The target was a PBECR4 domain-containing protein from Lactobacillaceae.

Target sequence: MAYRINNLNDVDYLKILQDYRQNFAGKVAVITTNYKKLCSFKVSFSEQNLPHLMGWQKVIGKNSSATNIIRLIDNNEFTLANTRKNSEFFRIKDRLLNYNFLHDIFYGKLTNVCIMTSDMKPNKLKLDIVFYHPKDKQRIIVLGLRKRKNTPYFVPTTLHVEKIKNNPYLSRRKTSIKSFKWI

Starting nanobody, numbered sequentially along the chain: QVQLQESGGGLVQPGGSLRLSCAASGDFSSVDAVGWYRQAPGHQRELVAVKLEGGIADYTESVKGRFTISRDNARKMVYLQMNSLKPEDTAVYYCNAVNFFGPDGDPDGYDYWGQGTQVTVSS

Modelled complex:
């Protein structure tokens, strides 16, 4: 059972980092679908992409490298308590509260909401594959992936919340996921 | 910044073995993946092997079971052990390192390349 976040009081940056290390970092998911343009693809997880997914670079100030953020979390020097009063905290709150969307996709039952976005016009976030799920009647949680140049892998690039109204992702062909496999 | 320098190429007979080395300098510990590519005359550069920080490796089909990529973070080295070499393996081999993200989480990231080392397998 992964670390679960139900409200802001559950948020613990070190626990998020430790959970991500245990369940994602250094692993590859192989996903197959019934849509021939998405047929099969590989998702690589790196410890270095967690700070961006959580938006931590937005609330740390100077020295916002992923390596430095991870070091400070490990040393208990970068925490919810010392970032909560940052004027930019509102920009990352929803990412923190929805960390478990990674588990819902890759360890849970939410496998049927995957779309190809590489051919979208416009594609402002330059995403190639999107997973999304309704958060409530007005919003969706989005995990966006990008194909990493010079590798056979897609990588998690964004985790965020969007409005449902007029959202172009909702008009894209939804793909049935045939299988997930960790390698 | 990461700088890469290959060594260990040369002339070898079919069925022989060769070990390529890639010395890294700079901020090597933060790269997400290392790899080897090759380019024969008249062909596009192709992936040979890639290894993720977590240890998972992937290989092009023609070299599976014959080539092994490894990484030594303490020495800042990447290796390609090439066994059972064939004339079709003749190419310039390039070391590659990849950051998936830039310093501020920029999704464009960075790619680093060595200068290449020639491997010739003479029949």
């Amino acid at each position: 059972m992964a670390y679960r976040i139900n409200n802001l009081n559950d948020v613990d940056y070190l626990k998020i980092l430790q959970d991500y290390r245990q369940n994602f970092a250094g692993k590859v998911a192989v996903i197959t679908t019934n849509y021939k343009k998405l047929c099969s693809f590989k998702v690589s997880f790196s410890e270095q992409n967690l700070p961006h997914l959580m938006g931590w670079q937005k609330v740390i100030g100077k020295n916002s490298s992923a390596t430095n953020i991870i070091r400070l979390i490990d040393n208990n020097e970068f925490t919810l308590a010392n970032t909560r009063k940052n004027s930019e905290f509102f920009r990352i709150k929803d990412r923190l509260l929805n960390y478990n969307f990674l588990h819902d996709i890759f360890y849970g039952k939410l496998t049927n909401v995957c779309i190809m976005t590489s051919d979208m016009k416009p594609n402002k976030l330059k995403l190639d594959i999107v997973f999304y799920h309704p958060k409530d009647k007005q919003r969706i949680i989005v995990l966006g992936l990008r194909k990493r140049k010079n590798t056979p892998y897609f990588v998690p690039t964004t985790l965020h919340v969007e409005k449902i109204k007029n959202n172009p992702y909702l008009s894209r062909r939804k793909t049935s996921i045939k299988s997930f496999k960790w390698i | 910044q990461v700088q890469l320098q290959e060594s260990g190429g040369g002339l070898v007979q079919p069925g022989g073995s060769l070990r390529l080395s890639c010395a890294a300098s700079g901020d090597f510990s933060s790269v997400d993946a290392v790899g080897w590519y090759r380019q024969a005359p008249g062909h596009q550069r192709e992936l040979v092997a890639v290894k993720l920080e977590g240890g998972i490796a992937d290989y092009t089909e023609s070299v599976k079971g014959r080539f092994t990529i490894s990484r030594d973070n303490a020495r800042k080295m990447v290796y390609l052990q090439m066994n059972s070499l064939k004339p079709e393996d003749t190419a310039v081999y390039y070391c590659n390192a990849v950051n998936f993200f830039g310093p501020d989480g920029d999704p464009d990231g960075y790619d680093y390349w060595g200068q290449g080392t020639q491997v010739t397998v003479s029949s």

All structures and effects described here came from computer prediction, and none was confirmed by experiment.

## Mutant 1

Val50Ile/Asp111Tyr was predicted to boost binding and became the baseline. In the binder's CDR2, Val50 had rested against target Pro152 and Tyr153, whereas the longer isoleucine met Thr151 and Tyr153. In CDR3, Asp111 had formed a salt bridge with target Arg148 and a hydrogen bond to Asn150, which tyrosine traded for a hydrogen bond to the Lys149 backbone. Nearby contacts also shifted, and the gain could not be assigned to either mutation.

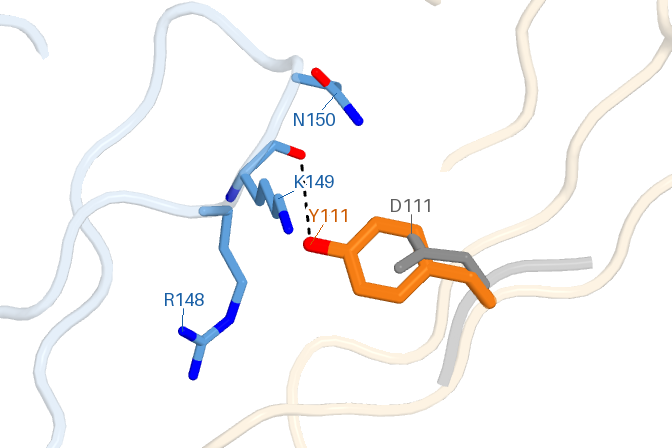
Asp111Tyr beside target Arg148, Lys149 and Asn150, with the old side chain in gray, the new one in orange and target residues in blue. Throughout, dashed lines are the polar contacts of just the one model drawn; only those that persist from model to model count as bonds in the text.

## Mutant 2

With Ile50Val/Asp58Glu, computed binding went down sharply, and the complex could not be modelled reliably. In the baseline, CDR2 residue Asp58 paired with target Lys42, touched Pro152 and hydrogen-bonded to Tyr153. Glutamate kept the charge but lengthened the side chain, while valine removed a carbon beside target Thr151 and Tyr153. Either could have disturbed this patch.

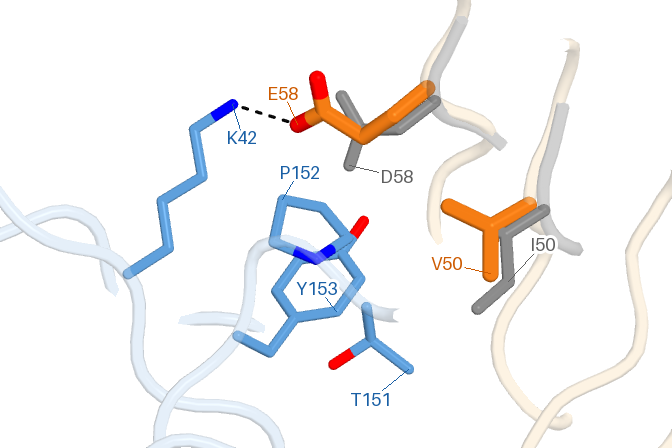
Asp58Glu and Ile50Val near target Lys42, Thr151, Pro152 and Tyr153.

## Mutant 3

Phe100Glu was expected to hurt badly, leaving the binder's position uncertain. The CDR3 ring had lain against target Arg148 and Val155. Although glutamate can pair with arginine, this site probably needed a broad, nonpolar surface more than a charge.

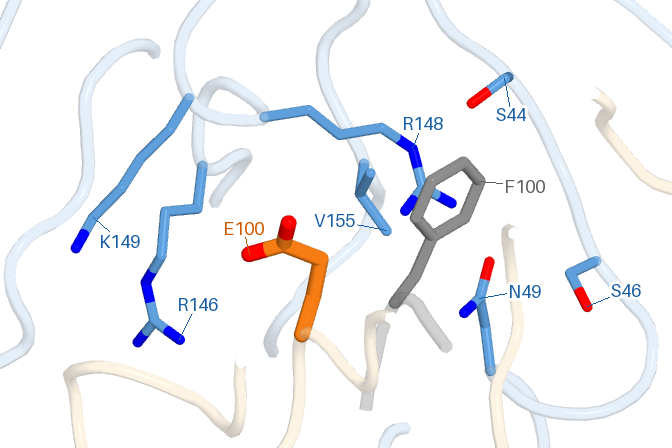
Phe100Glu with target Ser46, Arg146, Arg148 and Val155.

## Mutant 4

Phe101Leu/Tyr111Arg was predicted to diminish binding greatly and gave no trustworthy complex. Leucine removed the CDR3 ring that had nestled among target Asn49, His52 and Thr157. Arginine replaced the tyrosine bonded to the target's Lys149 backbone, bringing positive charge to an already basic stretch. Lost packing and repulsion were both plausible causes.

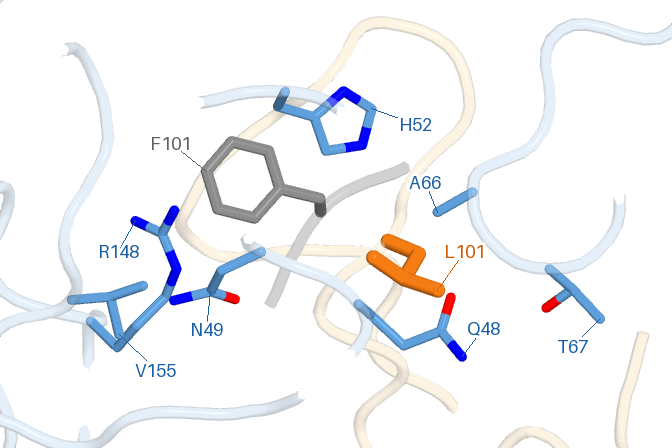
Phe101Leu, overlaid on the baseline pose, near target Asn49, His52 and Val155.

## Mutant 5

Computed binding fell steeply for Ile50Val/Tyr111Trp, with no dependable binding mode. Tryptophan was bulkier than tyrosine and lacked its hydroxyl, so it may not have kept the hydrogen bond to target Lys149. Valine again offered less surface to target Thr151 and Tyr153.

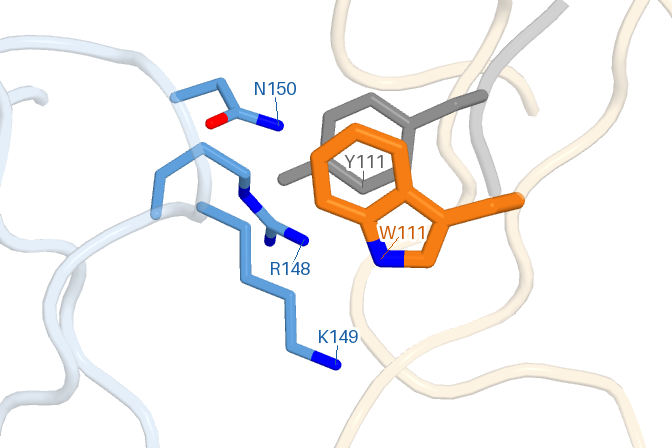
Tyr111Trp next to target Arg148, Lys149 and Asn150.

## Mutant 6

Ile50Val/Phe100Met was expected to hurt substantially, and its placement was unresolved. Methionine was hydrophobic but lacked the flat face that Phe100 had presented to target Arg148 and Val155. Ile50Val had now appeared repeatedly in poor mutants, though never alone, and the starting design had formed an interface with valine there.

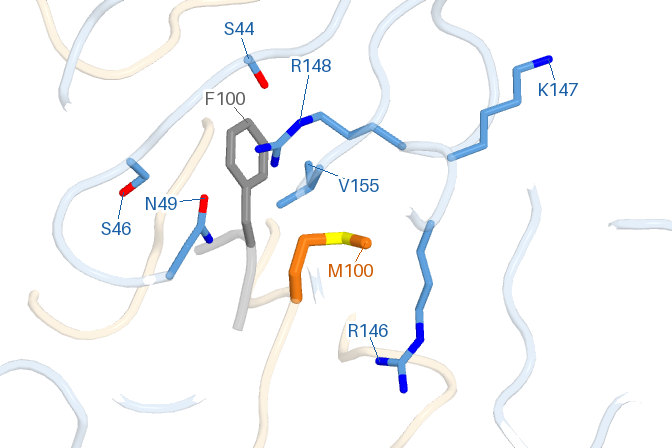
Phe100Met among target Ser44, Ser46, Arg148 and Val155.

## Mutant 7

For Ile50His/Phe101Tyr, computed binding dropped a long way, and no convincing complex emerged. Histidine put a polar ring where isoleucine had packed against target Thr151 and Tyr153. Tyrosine added a hydroxyl that may have lacked room near target Asn49 and His52. Their effects could not be separated.

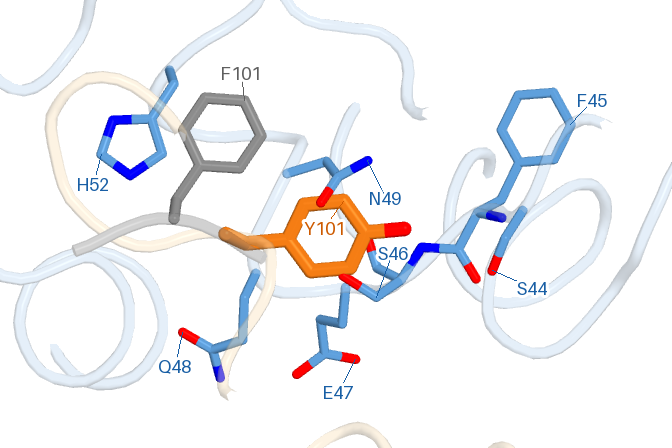
Phe101Tyr, superimposed on the baseline pose, near target Gln48, Asn49 and His52.

## Mutant 8

Asp108Glu left computed binding essentially unchanged and was not kept. The longer CDR3 acid preserved the salt bridge to target Arg146 and also reached Lys126, while binder Leu47 regained contact with target Pro152. The extra ion pair may have added little because exposed charges interact well with water anyway.

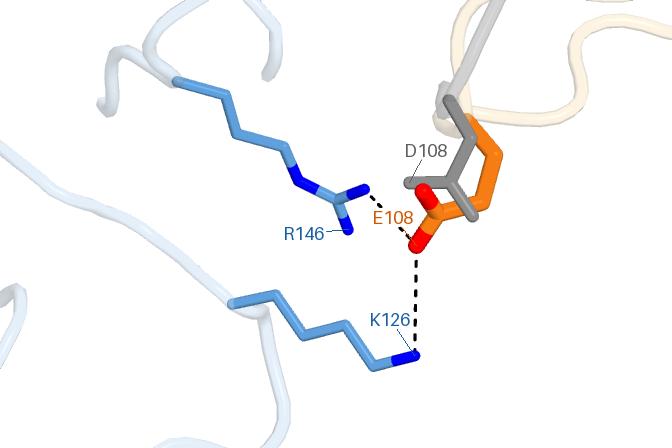
Asp108Glu with target Lys126 and Arg146.

## Mutant 9

Leu52Met/Gly105Leu was predicted to diminish binding severely, and the binder could not be placed with confidence. In CDR2, flexible methionine replaced a branched side chain lying against target Tyr153. In CDR3, Gly105 had only grazed target His52, so leucine may have crowded that spot or restricted the loop's backbone.

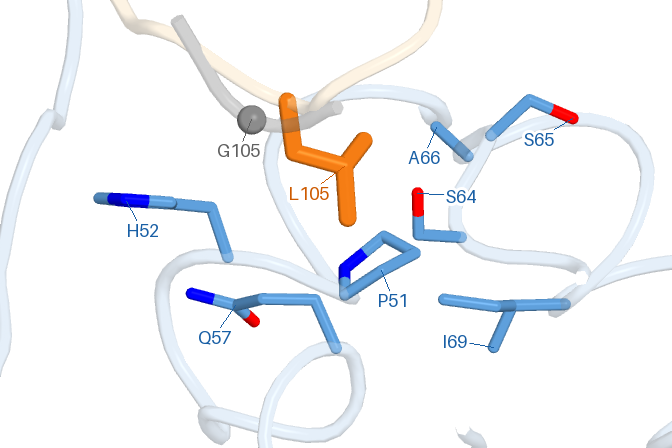
Gly105Leu near target Pro51, His52, Gln57 and Ser64.

## Mutant 10

Gly105Leu/Tyr111Leu sent computed binding far down, again without a reliable structure. Leucine at 111 had no polar group for hydrogen bonding to target Lys149. Gly105Leu had now fared poorly with different partners, which suggested, without proving, that the loop needed a small residue beside target His52.

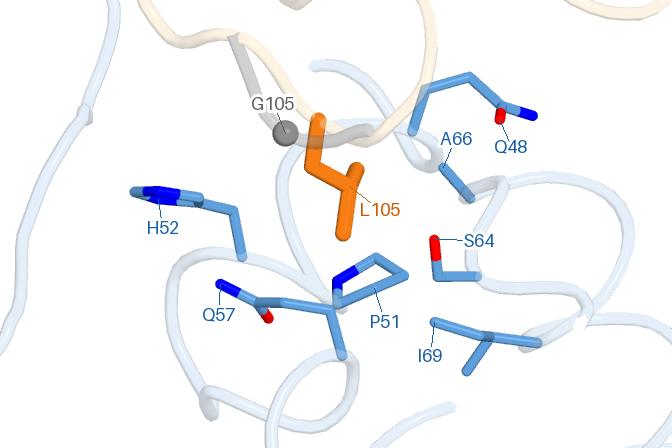
Gly105Leu with target Gln48, His52, Ser64 and Ala66.

## Mutant 11

Asp58Glu/Tyr111Asp was predicted to boost binding greatly and became the baseline. Glu58 retained the salt bridge to target Lys42 and the hydrogen bond to Tyr153, and exchanged contact with Pro152 for packing against Tyr153 and Ile183. Restoring Asp111 recovered the salt bridge to target Arg148 and the hydrogen bond to Asn150. Binder Leu52 also reached target Gly26.

Both acids suited their basic neighbours, though their shares of the gain were unknown. Glu58 had fared badly alongside Val50 and Tyr111 in mutant 2, so its effect apparently depended on context. Only Ile50 now remained from mutant 1.

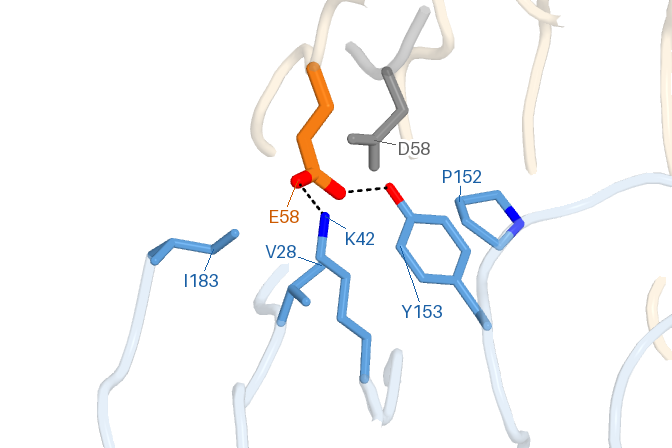
Asp58Glu among target Val28, Lys42, Tyr153 and Ile183.

## Mutant 12

Gly55His/Phe101Ser was expected to hurt heavily and yielded no credible pose. Serine was probably too small to cover the space that Phe101 had occupied by target Asn49, His52 and Thr157. Histidine also added bulk in CDR2, where Gly55 had just brushed target Gly26, so either change could have been responsible.

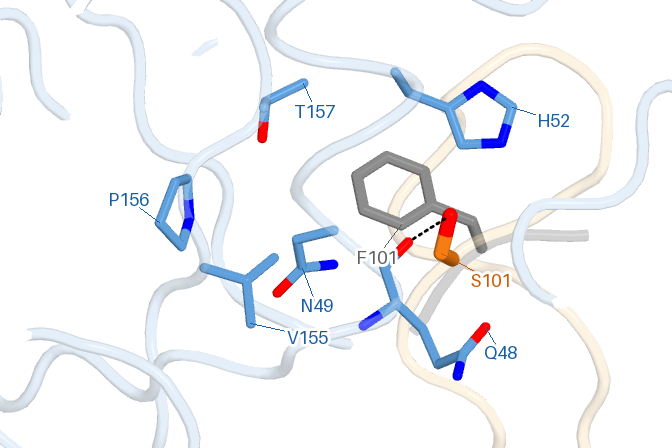
Phe101Ser near target Asn49, His52 and Thr157.

## Mutant 13

Computed binding went down markedly with Glu58Phe/Val98Trp, and the arrangement of the complex was uncertain. Phenylalanine could not reproduce glutamate's polar bonds to target Lys42 and Tyr153. Tryptophan put a large ring system where the compact CDR3 valine had fitted against target Arg148 and Thr151. Crowding at either site was possible.

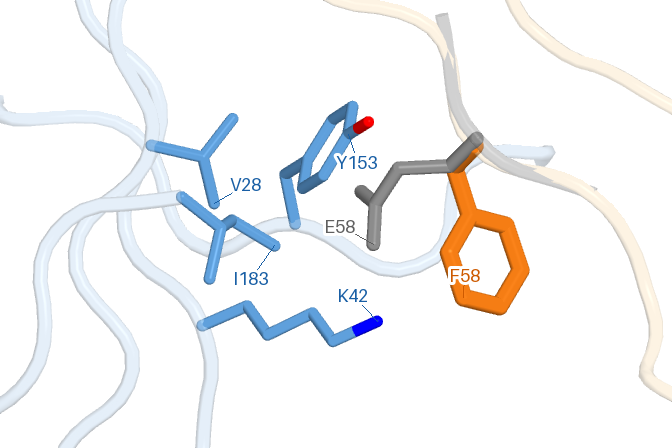
Glu58Phe, laid onto the baseline pose, with target Val28, Lys42, Tyr153 and Ile183.

## Mutant 14

Phe100Leu was predicted to diminish binding sharply, with no reliable pose. In this baseline, the ring had contacted target Ser46, Arg148 and Val155. Because leucine was also nonpolar, hydrophobicity alone seemed insufficient. Together with the glutamate and methionine mutants, this pointed to a need for the flat aromatic ring.

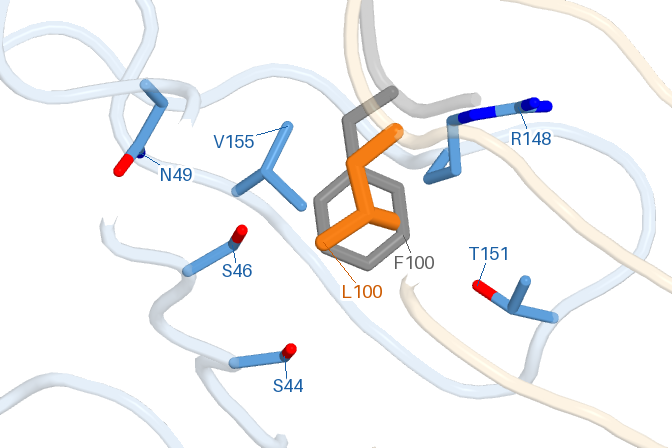
Phe100Leu beside target Ser46, Arg148 and Val155.

## Mutant 15

Glu58Leu/Asp108Met made no appreciable difference to computed binding, so the baseline stayed. Leu58 lay against target Lys42 and Tyr153 without polar bonds, and Met108 only skimmed target Arg146 and Arg148. Binder Leu52 also lost contact with target Tyr153. Neither salt bridge therefore seemed essential, perhaps because nonpolar contact compensated. This made lost charge a less likely explanation for mutant 13.

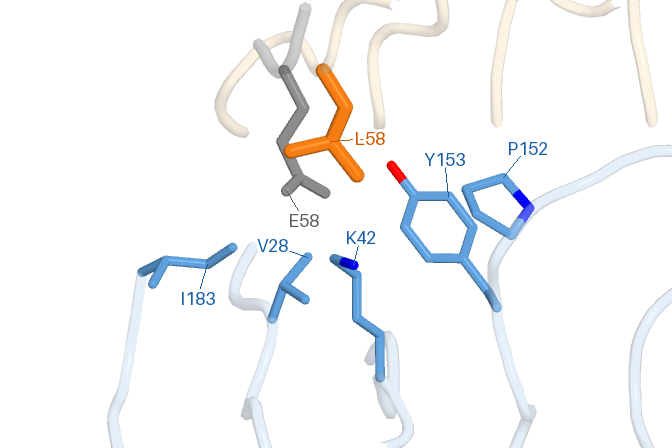
Glu58Leu with target Lys42, Pro152, Tyr153 and Ile183.

## Mutant 16

Asp104Asn was expected to help and became the baseline. This CDR3 residue sat at the rim of the interface, where aspartate had lightly touched target Ser64 and asparagine lightly touched Asn63. Binder Pro107 gained a backbone hydrogen bond to target Arg146. Removing the charge may have let the loop settle differently, since the residue's own contacts explained little.

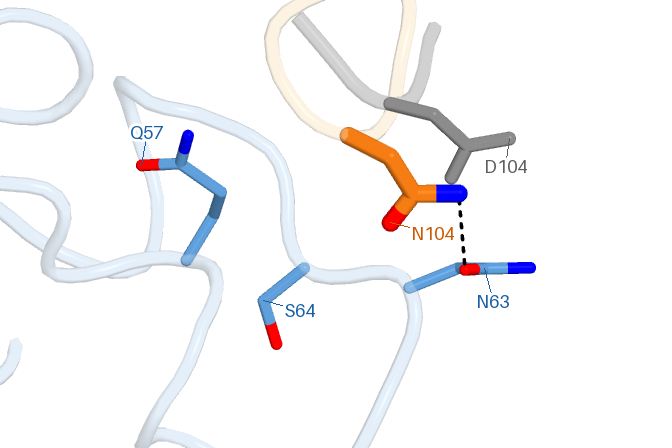
Asp104Asn near target Gln57, Asn63 and Ser64.

## Mutant 17

With Gly109Gln/Tyr110Glu, computed binding went down steeply, and the baseline was retained. In CDR3, position 109 still only grazed target Arg148, and position 110 kept its backbone hydrogen bond to that residue. These contacts did not explain the loss, although the glycine or the tyrosine ring may have supported the loop's shape.

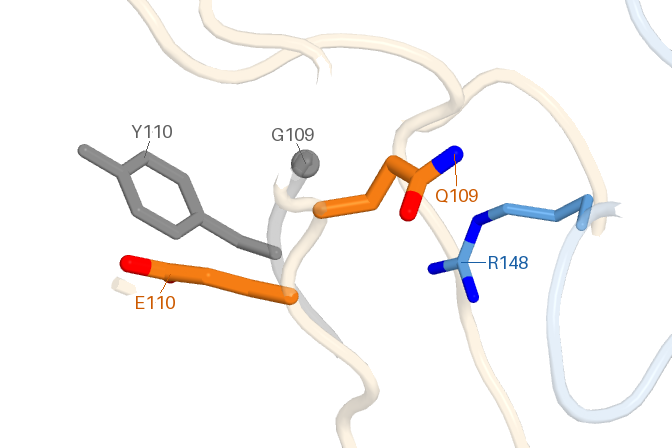
Gly109Gln and Tyr110Glu beside target Arg148.

## Final design

The best design overall was mutant 16, which carried Val50Ile/Asp58Glu/Asp104Asn relative to the start. Its predicted binding was far better than the starting nanobody's, and its interface was modelled with confidence.

Final sequence: QVQLQESGGGLVQPGGSLRLSCAASGDFSSVDAVGWYRQAPGHQRELVAIKLEGGIAEYTESVKGRFTISRDNARKMVYLQMNSLKPEDTAVYYCNAVNFFGPNGDPDGYDYWGQGTQVTVSS

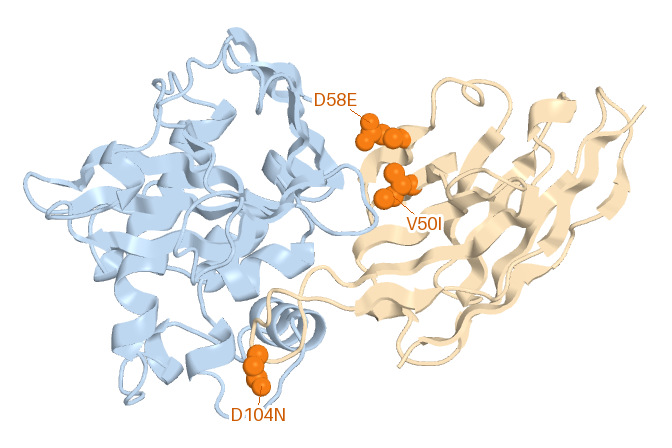
The final complex, with the target in pale blue, the binder in pale orange and the side chains that differ from the start as orange spheres.

## What the predictions favored

The predictions favored a binder whose CDR3 gathered around target Arg148. Binder Phe100 was the clearest requirement, with its ring against target Ser46, Arg148 and Val155. Phe101, beside target Asn49, His52 and Thr157, also seemed worth keeping, although it was only ever replaced alongside another mutation. An acid at 111 suited target Arg148 and Asn150, and neutral asparagine was preferred to aspartate at 104.

In CDR2, the favored combination was branched, nonpolar Ile50 against target Thr151, Pro152 and Tyr153, with Glu58 reaching Lys42, Tyr153 and Ile183. Positions 58 and 108 had some latitude, since leucine and methionine were tolerated there together, and an additional salt bridge from 108 brought no predicted benefit.

The predictions argued most directly against nonaromatic residues at binder position 100. Evidence from paired mutations also discouraged valine or histidine at 50, extra bulk at Gly55, Val98 or Gly105, arginine at 111, and replacing Gly109 and Tyr110 together.